# Mutating a nanobody against an Inovirus-type Gp2 protein

The target was an Inovirus-type Gp2 protein from unclassified Colwellia.

Target sequence: MSFKEGRNKKIMVKIFDQLFQMLRRYSKVFAIRFDLRFCLETYNNKMISKFRDRLNRRLSKKYKCDIGYVWVREQTESAETSHYHYVLFLNGHKTWKSFGFGKIIDSVCDSLNHFSPYYPKNNGYMIKRDDSKSMQRVIYRLSYLAKNESKGNRPRGVSDYGTSRLKDL

Starting nanobody, numbered sequentially along the chain: DVQLQESGGGLVQAGGSLRLSCAASGSTSRPWGQGWWRQAPGKEREFVARILIDGSTLLADSVKGRFTISIDSAENTLALQMNRLKPEDTAVYYCFAIFNGFYWGQGTQVTVSS

Computed backbone of the complex, before any changes:
């Protein structure tokens, strides 16, 4: 097995962990997929962590629920830009449309320099505990976050993904 | 095509133990995750336990300290050891597994008498 296969396994494990933590909390979970581009050279996770913190604060205030997330960094060999594949998980009883998230994400990007969001078509997914087809759809779509391979070396001790740390119930 | 088969259910006295097993057929690869949900009569299906391919586990609070989830790697067989069973544990127990999709077993009945 190559390094690529081990990275994909770690990312998929984190995606499933976040999904299960949210489904323990809520019988319906709404997932939002989006991408970010950070247009300055960076070799650490300081700016994406600032983005995550501001985003989570805004979402928690608006939806008053636990927030699950996973982001995966795809970097070029030059590290002149970083691309992030991002998924959010929220209480599906509180939200069911992707429309309002774009405005919040745009606002967070505007409050931080050098982030550009991109919203894939049909980027919202409702997942229900008792509906295996809803879970199959989201698993298929989220597997893409694990398939991209970073080019070039990353600094020692800097992860190319981040996740929420939801408490066990 | 993946198929899941539960075994080990039955009738047991309160305070007793049962061990459930779930066998997967139709795949030679290890699943990304697998575990157990249960459904009591008239209630919604509820999470019990899961184990991911990296060995990390998660159990529902109602079963922590009483249930243990494990995988026999030699046989690729999922197990749920249920100790100190209570009447409230009475339910149909469904295993699930995640390969290239999400799969459910048909369920096995666990009945705990007082």
């Amino acid at each position: 097995m190559s390094f690529k296969e081990g990275r994909n396994k770690k990312i998929m494990v984190k995606i499933f962990d976040q999904l299960f933590q949210m489904l323990r909390r809520y019988s319906k979970v709404f997932a939002i997929r989006f991408d970010l581009r950070f247009c300055l050279e960076t070799y650490n996770n300081k700016m994406i962590s600032k983005f995550r913190d501001r985003l989570n604060r805004r979402l928690s205030k608006k939806y008053k629920c636990d927030i699950g997330y996973v982001w995966v960094r795809e970097q070029t060999e030059s590290a002149e830009t970083s691309h992030y594949h991002y998924v959010l998980f929220l209480n599906g009883h509180k939200t069911w449309k992707s429309f309002g998230f774009g405005k919040i994400i745009d606002s967070v990007c505007d409050s931080l320099n050098h982030f550009s969001p991109y919203y894939p078509k049909n980027n919202g997914y409702m997942i229900k505990r008792d509906d295996s087809k809803s879970m199959q759809r989201v698993i298929y779509r989220l597997s893409y976050l694990a398939k991209n391979e970073s080019k070039g070396n990353r600094p020692r001790g800097v992860s190319d993904y981040g996740t929420s740390r939801l408490k066990d119930l | 095509d993946v198929q899941l088969q539960e075994s080990g259910g039955g009738l047991v006295q309160a305070g007793g133990s049962l061990r459930l097993s779930c066998a997967a057929s139709g795949s030679t690869s290890r699943p990304w995750g697998q575990g157990w949900w249960r459904q009591a009569p008239g209630k919604e299906r509820e999470f019990v336990a899961r184990i991911l391919i990296d060995g990390s586990t998660l159990l529902a609070d109602s079963v922590k300290g009483r249930f243990t989830i494990s995988i026999d790697s030699a046989e690729n067989t999922l197990a749920l050891q249920m100790n100190r069973l209570k009447p409230e544990d009475t339910a149909v127990y469904y295993c699930f597994a995640i390969f290239n999709g999400f799969y459910w077993g048909q369920g096995t009945q666990v009945t705990v008498s007082s």

All structures and effects on binding were predicted by computer, and none was measured.

## Step 1: isoleucine 53 to aspartate, leucine 59 to aspartate, phenylalanine 102 to glutamine

Together, these mutations were predicted to weaken binding greatly. In the starting nanobody's CDR2, Ile53 lay against target Lys9 and the Leu59 backbone hydrogen-bonded to target Arg24, while Phe102 in CDR3 covered the target's Phe20, Met135 and Ile139. The variant could not be placed reliably. Polar replacements plausibly spoiled hydrophobic packing, but their separate costs were unresolved.

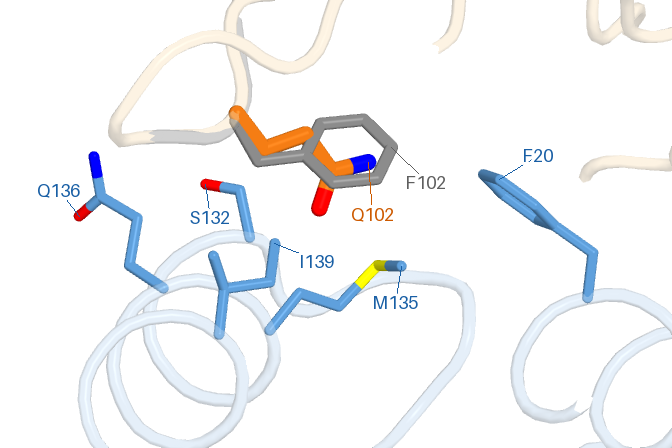
Phenylalanine 102 to glutamine, overlaid on the earlier pose, with the old side chain gray, the new one orange, and target residues including Phe20, Met135 and Ile139 blue. The close-ups each come from a single predicted structure, whose polar contacts are dashed; the text counts only contacts that most of the models share.

## Step 2: leucine 52 to glutamine, phenylalanine 96 to glutamate, glycine 101 to proline

This variant came out far behind the starting design in the prediction. Binder Leu52 had rested on target Val13 and Asp17, Phe96 on target Phe20, and Gly101 had grazed target Gln136. No trustworthy complex emerged, though a carboxylate facing an aromatic ring, or a proline constraining CDR3, could have been costly.

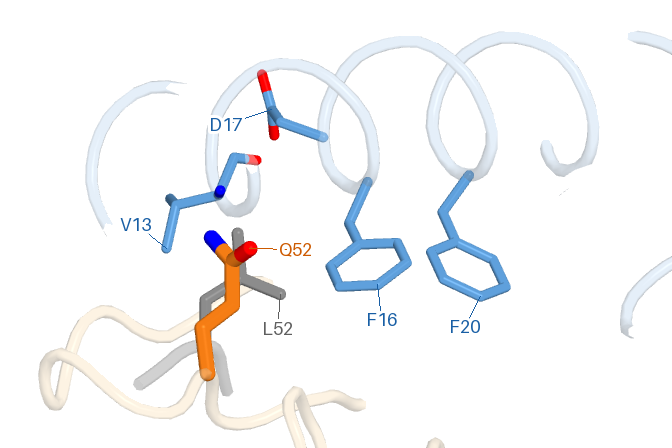
Leucine 52 to glutamine beside target Val13, Phe16, Asp17 and Phe20.

## Step 3: aspartate 54 to serine, isoleucine 98 to glycine, phenylalanine 102 to leucine

The combination was predicted to be very harmful, so the starting design stayed. Binder Asp54 had contacted target Val13, while Ile98 and Phe102 together covered the target's Phe16, Phe20, Met135 and Ile139. The new pose was uncertain; shrinking both CDR3 side chains may have left that hydrophobic patch poorly filled.

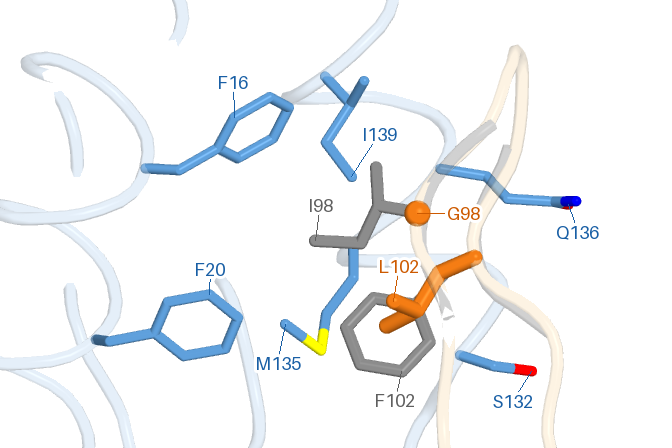
Phenylalanine 102 to leucine and isoleucine 98 to glycine, overlaid on the earlier pose near target Phe16, Phe20, Met135 and Ile139.

## Step 4: phenylalanine 102 to methionine

Methionine at 102 was predicted to strengthen binding and gave the best design so far. It kept the phenylalanine's contact with target Met135, gave up Phe20 and Ile139, and gained a backbone hydrogen bond to target Ser132. A flexible but still hydrophobic side chain perhaps let CDR3 settle more comfortably against this helix.

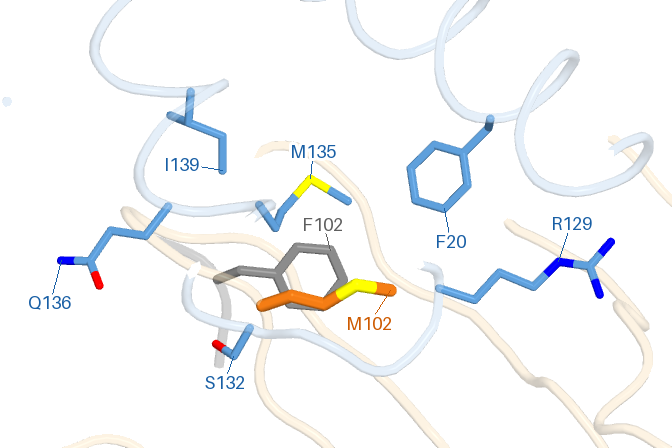
Phenylalanine 102 to methionine among target Phe20, Ser132, Met135 and Ile139.

## Step 5: leucine 58 to alanine, phenylalanine 99 to aspartate, asparagine 100 to tyrosine

These mutations came out ahead in the prediction, and all three were carried forward. In CDR3, Phe99 had lacked a consistent partner, whereas Asp99 formed a salt bridge with target Lys4. Asn100 had only brushed target Gln136, whereas Tyr100 lay against target Phe3. In CDR2, Ala58 gave up the leucine's packing against target Gln21 and Arg24, just reaching the latter.

Binder Ser29 also gained a hydrogen bond to target Lys4, while Trp32 lost target Lys9. Engaging the target's N-terminal loop was a plausible source of the gain, although no mutation was tested alone.

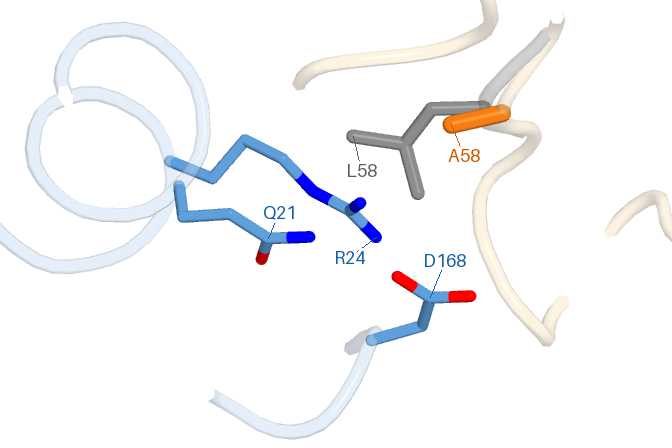
Leucine 58 to alanine near target Gln21, Arg24 and Asp168.

## Step 6: aspartate 99 to leucine, tyrosine 100 to asparagine, methionine 102 to phenylalanine

Against the best design so far, this set was predicted to weaken binding sharply. Leu99 and Asn100 found no lasting partners, forfeiting the salt bridge to target Lys4 and the packing against Phe3. Binder Ser29, Arg30 and Trp32 lost Lys4 as well. Phe102 recovered its earlier hydrophobic contacts, with a backbone hydrogen bond to target Gln136 instead of Ser132, and binder Trp37 reached target Leu23. Those gains apparently could not offset releasing the N-terminal loop.

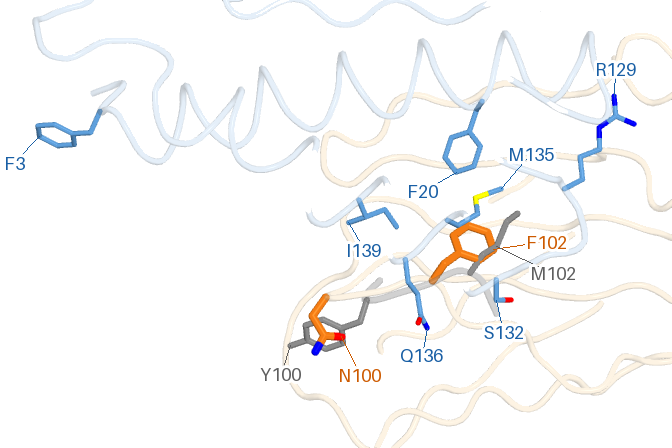
Methionine 102 to phenylalanine and tyrosine 100 to asparagine, with target Phe3, Phe20, Ser132 and Met135.

## Step 7: leucine 59 to aspartate

Aspartate at 59 was predicted to be harmless but offered no advantage, and leucine stayed. Both residues only skimmed target Arg24 and Leu169, and a new hydrogen bond from binder Trp104 to the target's Arg129 backbone made no evident difference. This suggested that the other mutations mattered more in step 1.

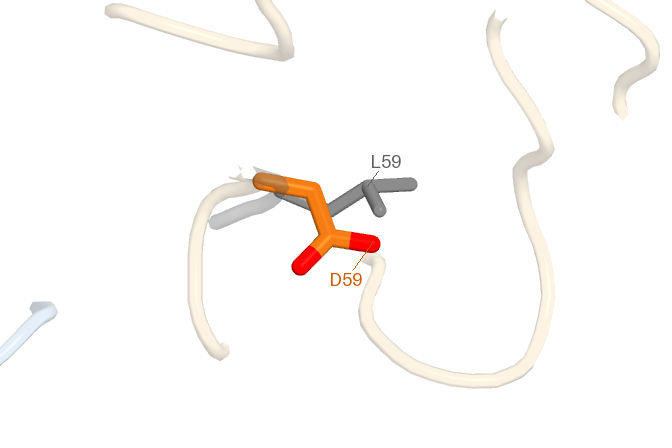
Leucine 59 to aspartate, with no target residue near enough to show.

## Step 8: alanine 58 to leucine, isoleucine 98 to serine, glycine 101 to valine

The prediction put this variant far behind the best design so far. Binder Ile98 had spanned target Phe16, Phe20, Met135 and Ile139, Gly101 had lightly touched the helix bearing Gln136, and Ala58 had grazed target Arg24. Without a dependable pose, the likely explanations were a small polar serine on the hydrophobic patch, crowding by valine, or both.

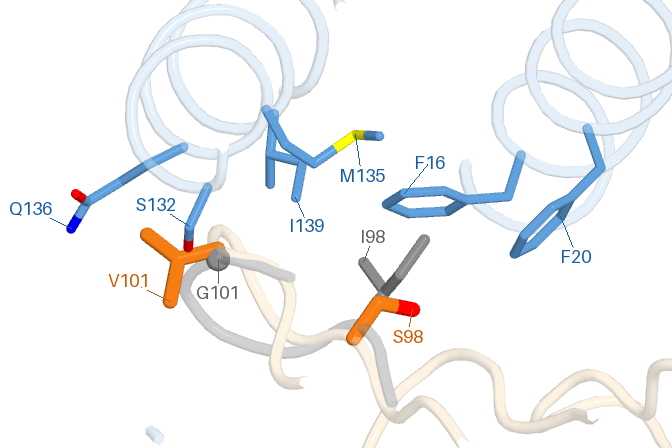
Isoleucine 98 to serine and glycine 101 to valine, overlaid on the earlier pose near target Phe16, Phe20, Gln136 and Ile139.

## Step 9: glycine 101 to histidine

Histidine at 101 was predicted to be harmful. Glycine had made only glancing contacts with target Ser132, Met135, Gln136 and Ile139, whereas histidine packed against Gln136 and hydrogen-bonded to it. Binder Trp32 also gained target Arg7 and Lys9, and binder Glu44 formed a salt bridge with target Arg129. These added contacts did not explain the loss; the loop may have needed glycine's small size or backbone freedom.

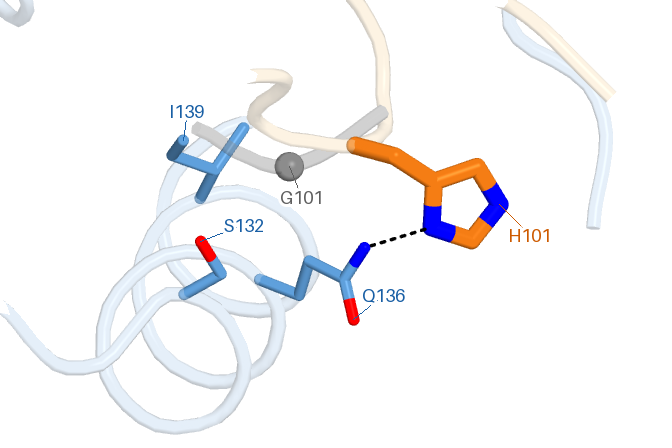
Glycine 101 to histidine beside target Ser132, Gln136 and Ile139.

## Step 10: tryptophan 32 to tyrosine

This CDR1 mutation was predicted to weaken binding severely. Tyrosine touched the same target residues as tryptophan, namely Phe3, Lys4, Met12 and Phe16, so the partners alone gave no explanation. The larger indole probably filled the space between the target's loop and helix more completely.

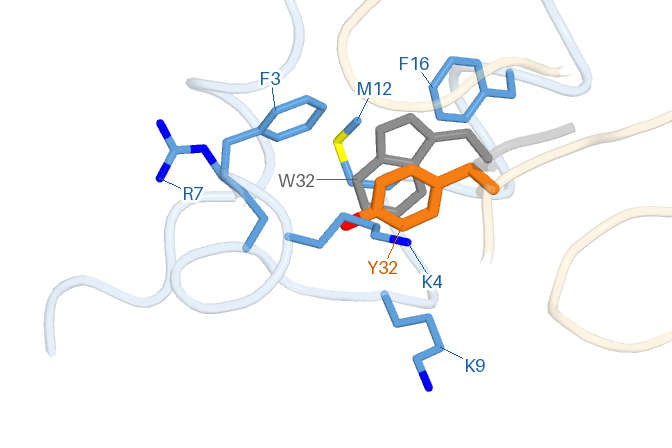
Tryptophan 32 to tyrosine among target Phe3, Lys4, Met12 and Phe16.

## Step 11: arginine 30 to serine

Serine at 30 came out about level in the prediction and was not kept. Both residues hydrogen-bonded to target Lys4 through the CDR1 backbone, which presumably made the long, charged side chain dispensable.

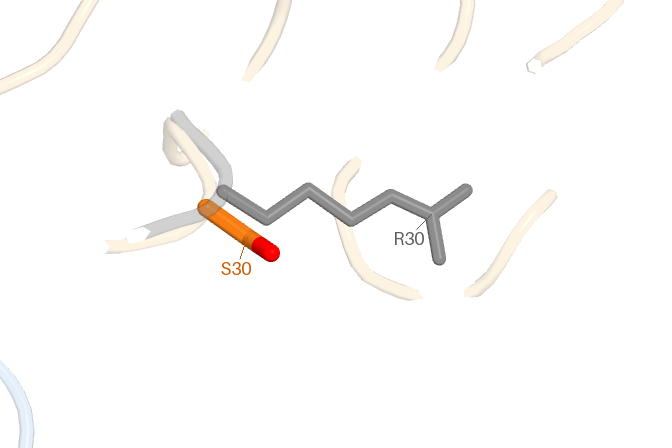
Arginine 30 to serine, with no target residue close enough to draw.

## Step 12: leucine 59 to lysine

Lysine at 59 left predicted binding essentially unchanged, and leucine again stayed. The faint contact with target Arg24 persisted, while that with Leu169 shifted to Asp168. Tolerance of either charge fitted a position on the rim of the interface.

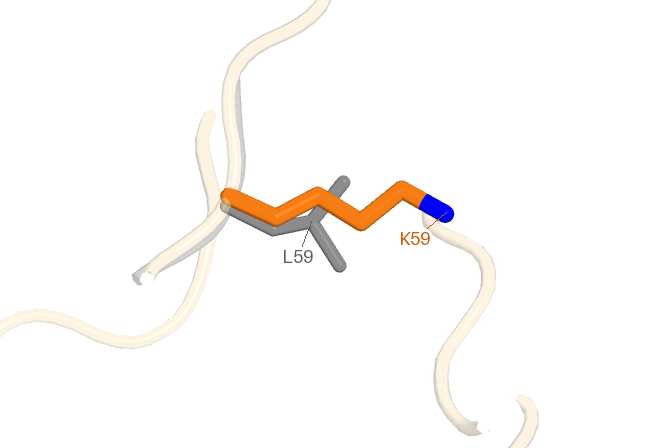
Leucine 59 to lysine, with no target residue within drawing distance.

## Step 13: leucine 52 to lysine

Lysine at 52 was predicted to be strongly harmful. Leucine had packed against target Asp17 and Phe20; lysine formed a salt bridge with Asp17 but left Phe20. Binder Arg50 lost its own bridge to Asp17, and binder Arg30 and Trp32 lost target Lys4, although Trp32 gained Val13. The new charge seemed merely to displace an existing ion pair while sacrificing hydrophobic packing.

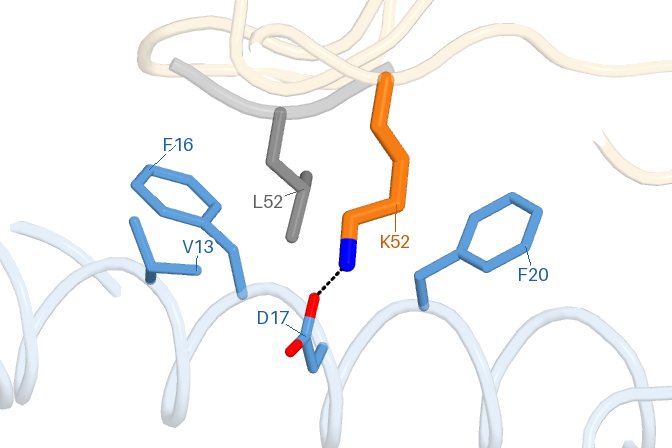
Leucine 52 to lysine facing target Val13, Phe16, Asp17 and Phe20.

## Step 14: leucine 52 to isoleucine, isoleucine 98 to valine, tyrosine 100 to tryptophan

This trio came out behind in the prediction and was dropped. Ile52 added target Val13 to the leucine's contacts, and Trp100 reached target Tyr140 as well as Phe3. Val98, one carbon smaller, kept target Phe16 and Phe20 but lost Met135 and Ile139. That shorter reach may have outweighed the gains, though the mutations were not separated.

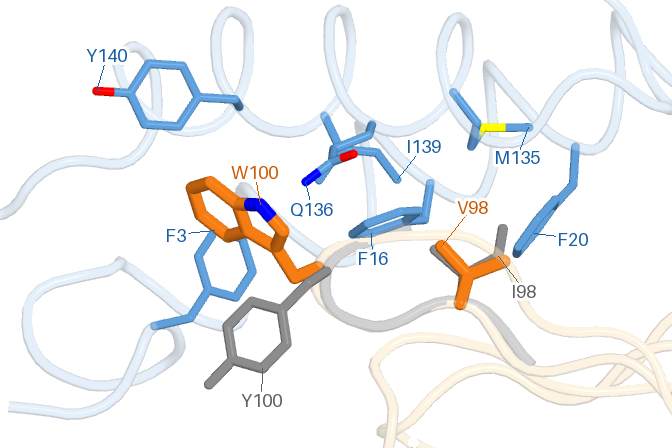
Isoleucine 98 to valine and tyrosine 100 to tryptophan, with target Phe3, Phe16, Phe20, Met135, Ile139 and Tyr140.

## Step 15: tyrosine 100 to arginine

Arginine at 100 was predicted to be helpful and was kept. It gave up the tyrosine's packing against target Phe3 and only brushed Gln136 and Ile139. The contacts did not account for the gain, but an aromatic ring was evidently unnecessary here.

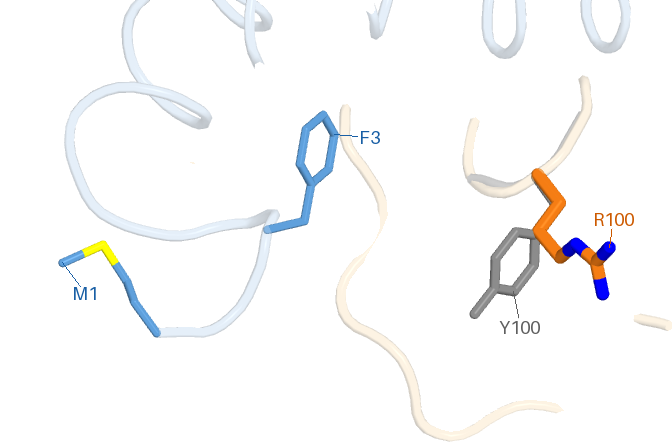
Tyrosine 100 to arginine near target Met1 and Phe3.

## The final design

The best design overall came from step 15 and was far ahead of the start in the prediction. Its net mutations were leucine 58 to alanine, phenylalanine 99 to aspartate, asparagine 100 to arginine and phenylalanine 102 to methionine.

Final sequence: DVQLQESGGGLVQAGGSLRLSCAASGSTSRPWGQGWWRQAPGKEREFVARILIDGSTALADSVKGRFTISIDSAENTLALQMNRLKPEDTAVYYCFAIDRGMYWGQGTQVTVSS

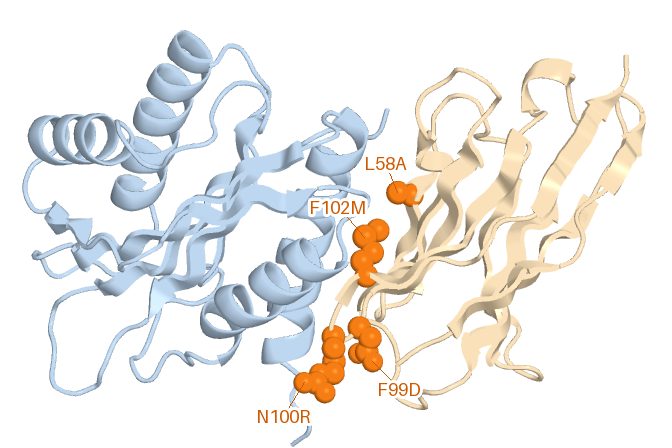
The final complex, with the target pale blue, the binder pale orange and side chains that differ from the start as orange spheres.

## What this target wanted from a binder

The predictions favored hydrophobic cover for the target's Phe16, Phe20, Met135 and Ile139, supplied by binder Leu52, Phe96 and an Ile98 long enough to reach all four. They preferred methionine to phenylalanine at 102, tryptophan to tyrosine at 32, and glycine to histidine at 101. Around that core, the favored designs paired binder Arg50 with target Asp17 and held target Lys4 with Asp99 and the CDR1 backbone. Arginine did best at 100, while 30 and 59 tolerated the replacements tried.

The predictions argued against a positive charge at 52 and against combinations that shrank the hydrophobic core, made it polar or released target Lys4. Extra contacts alone were no assurance of stronger predicted binding.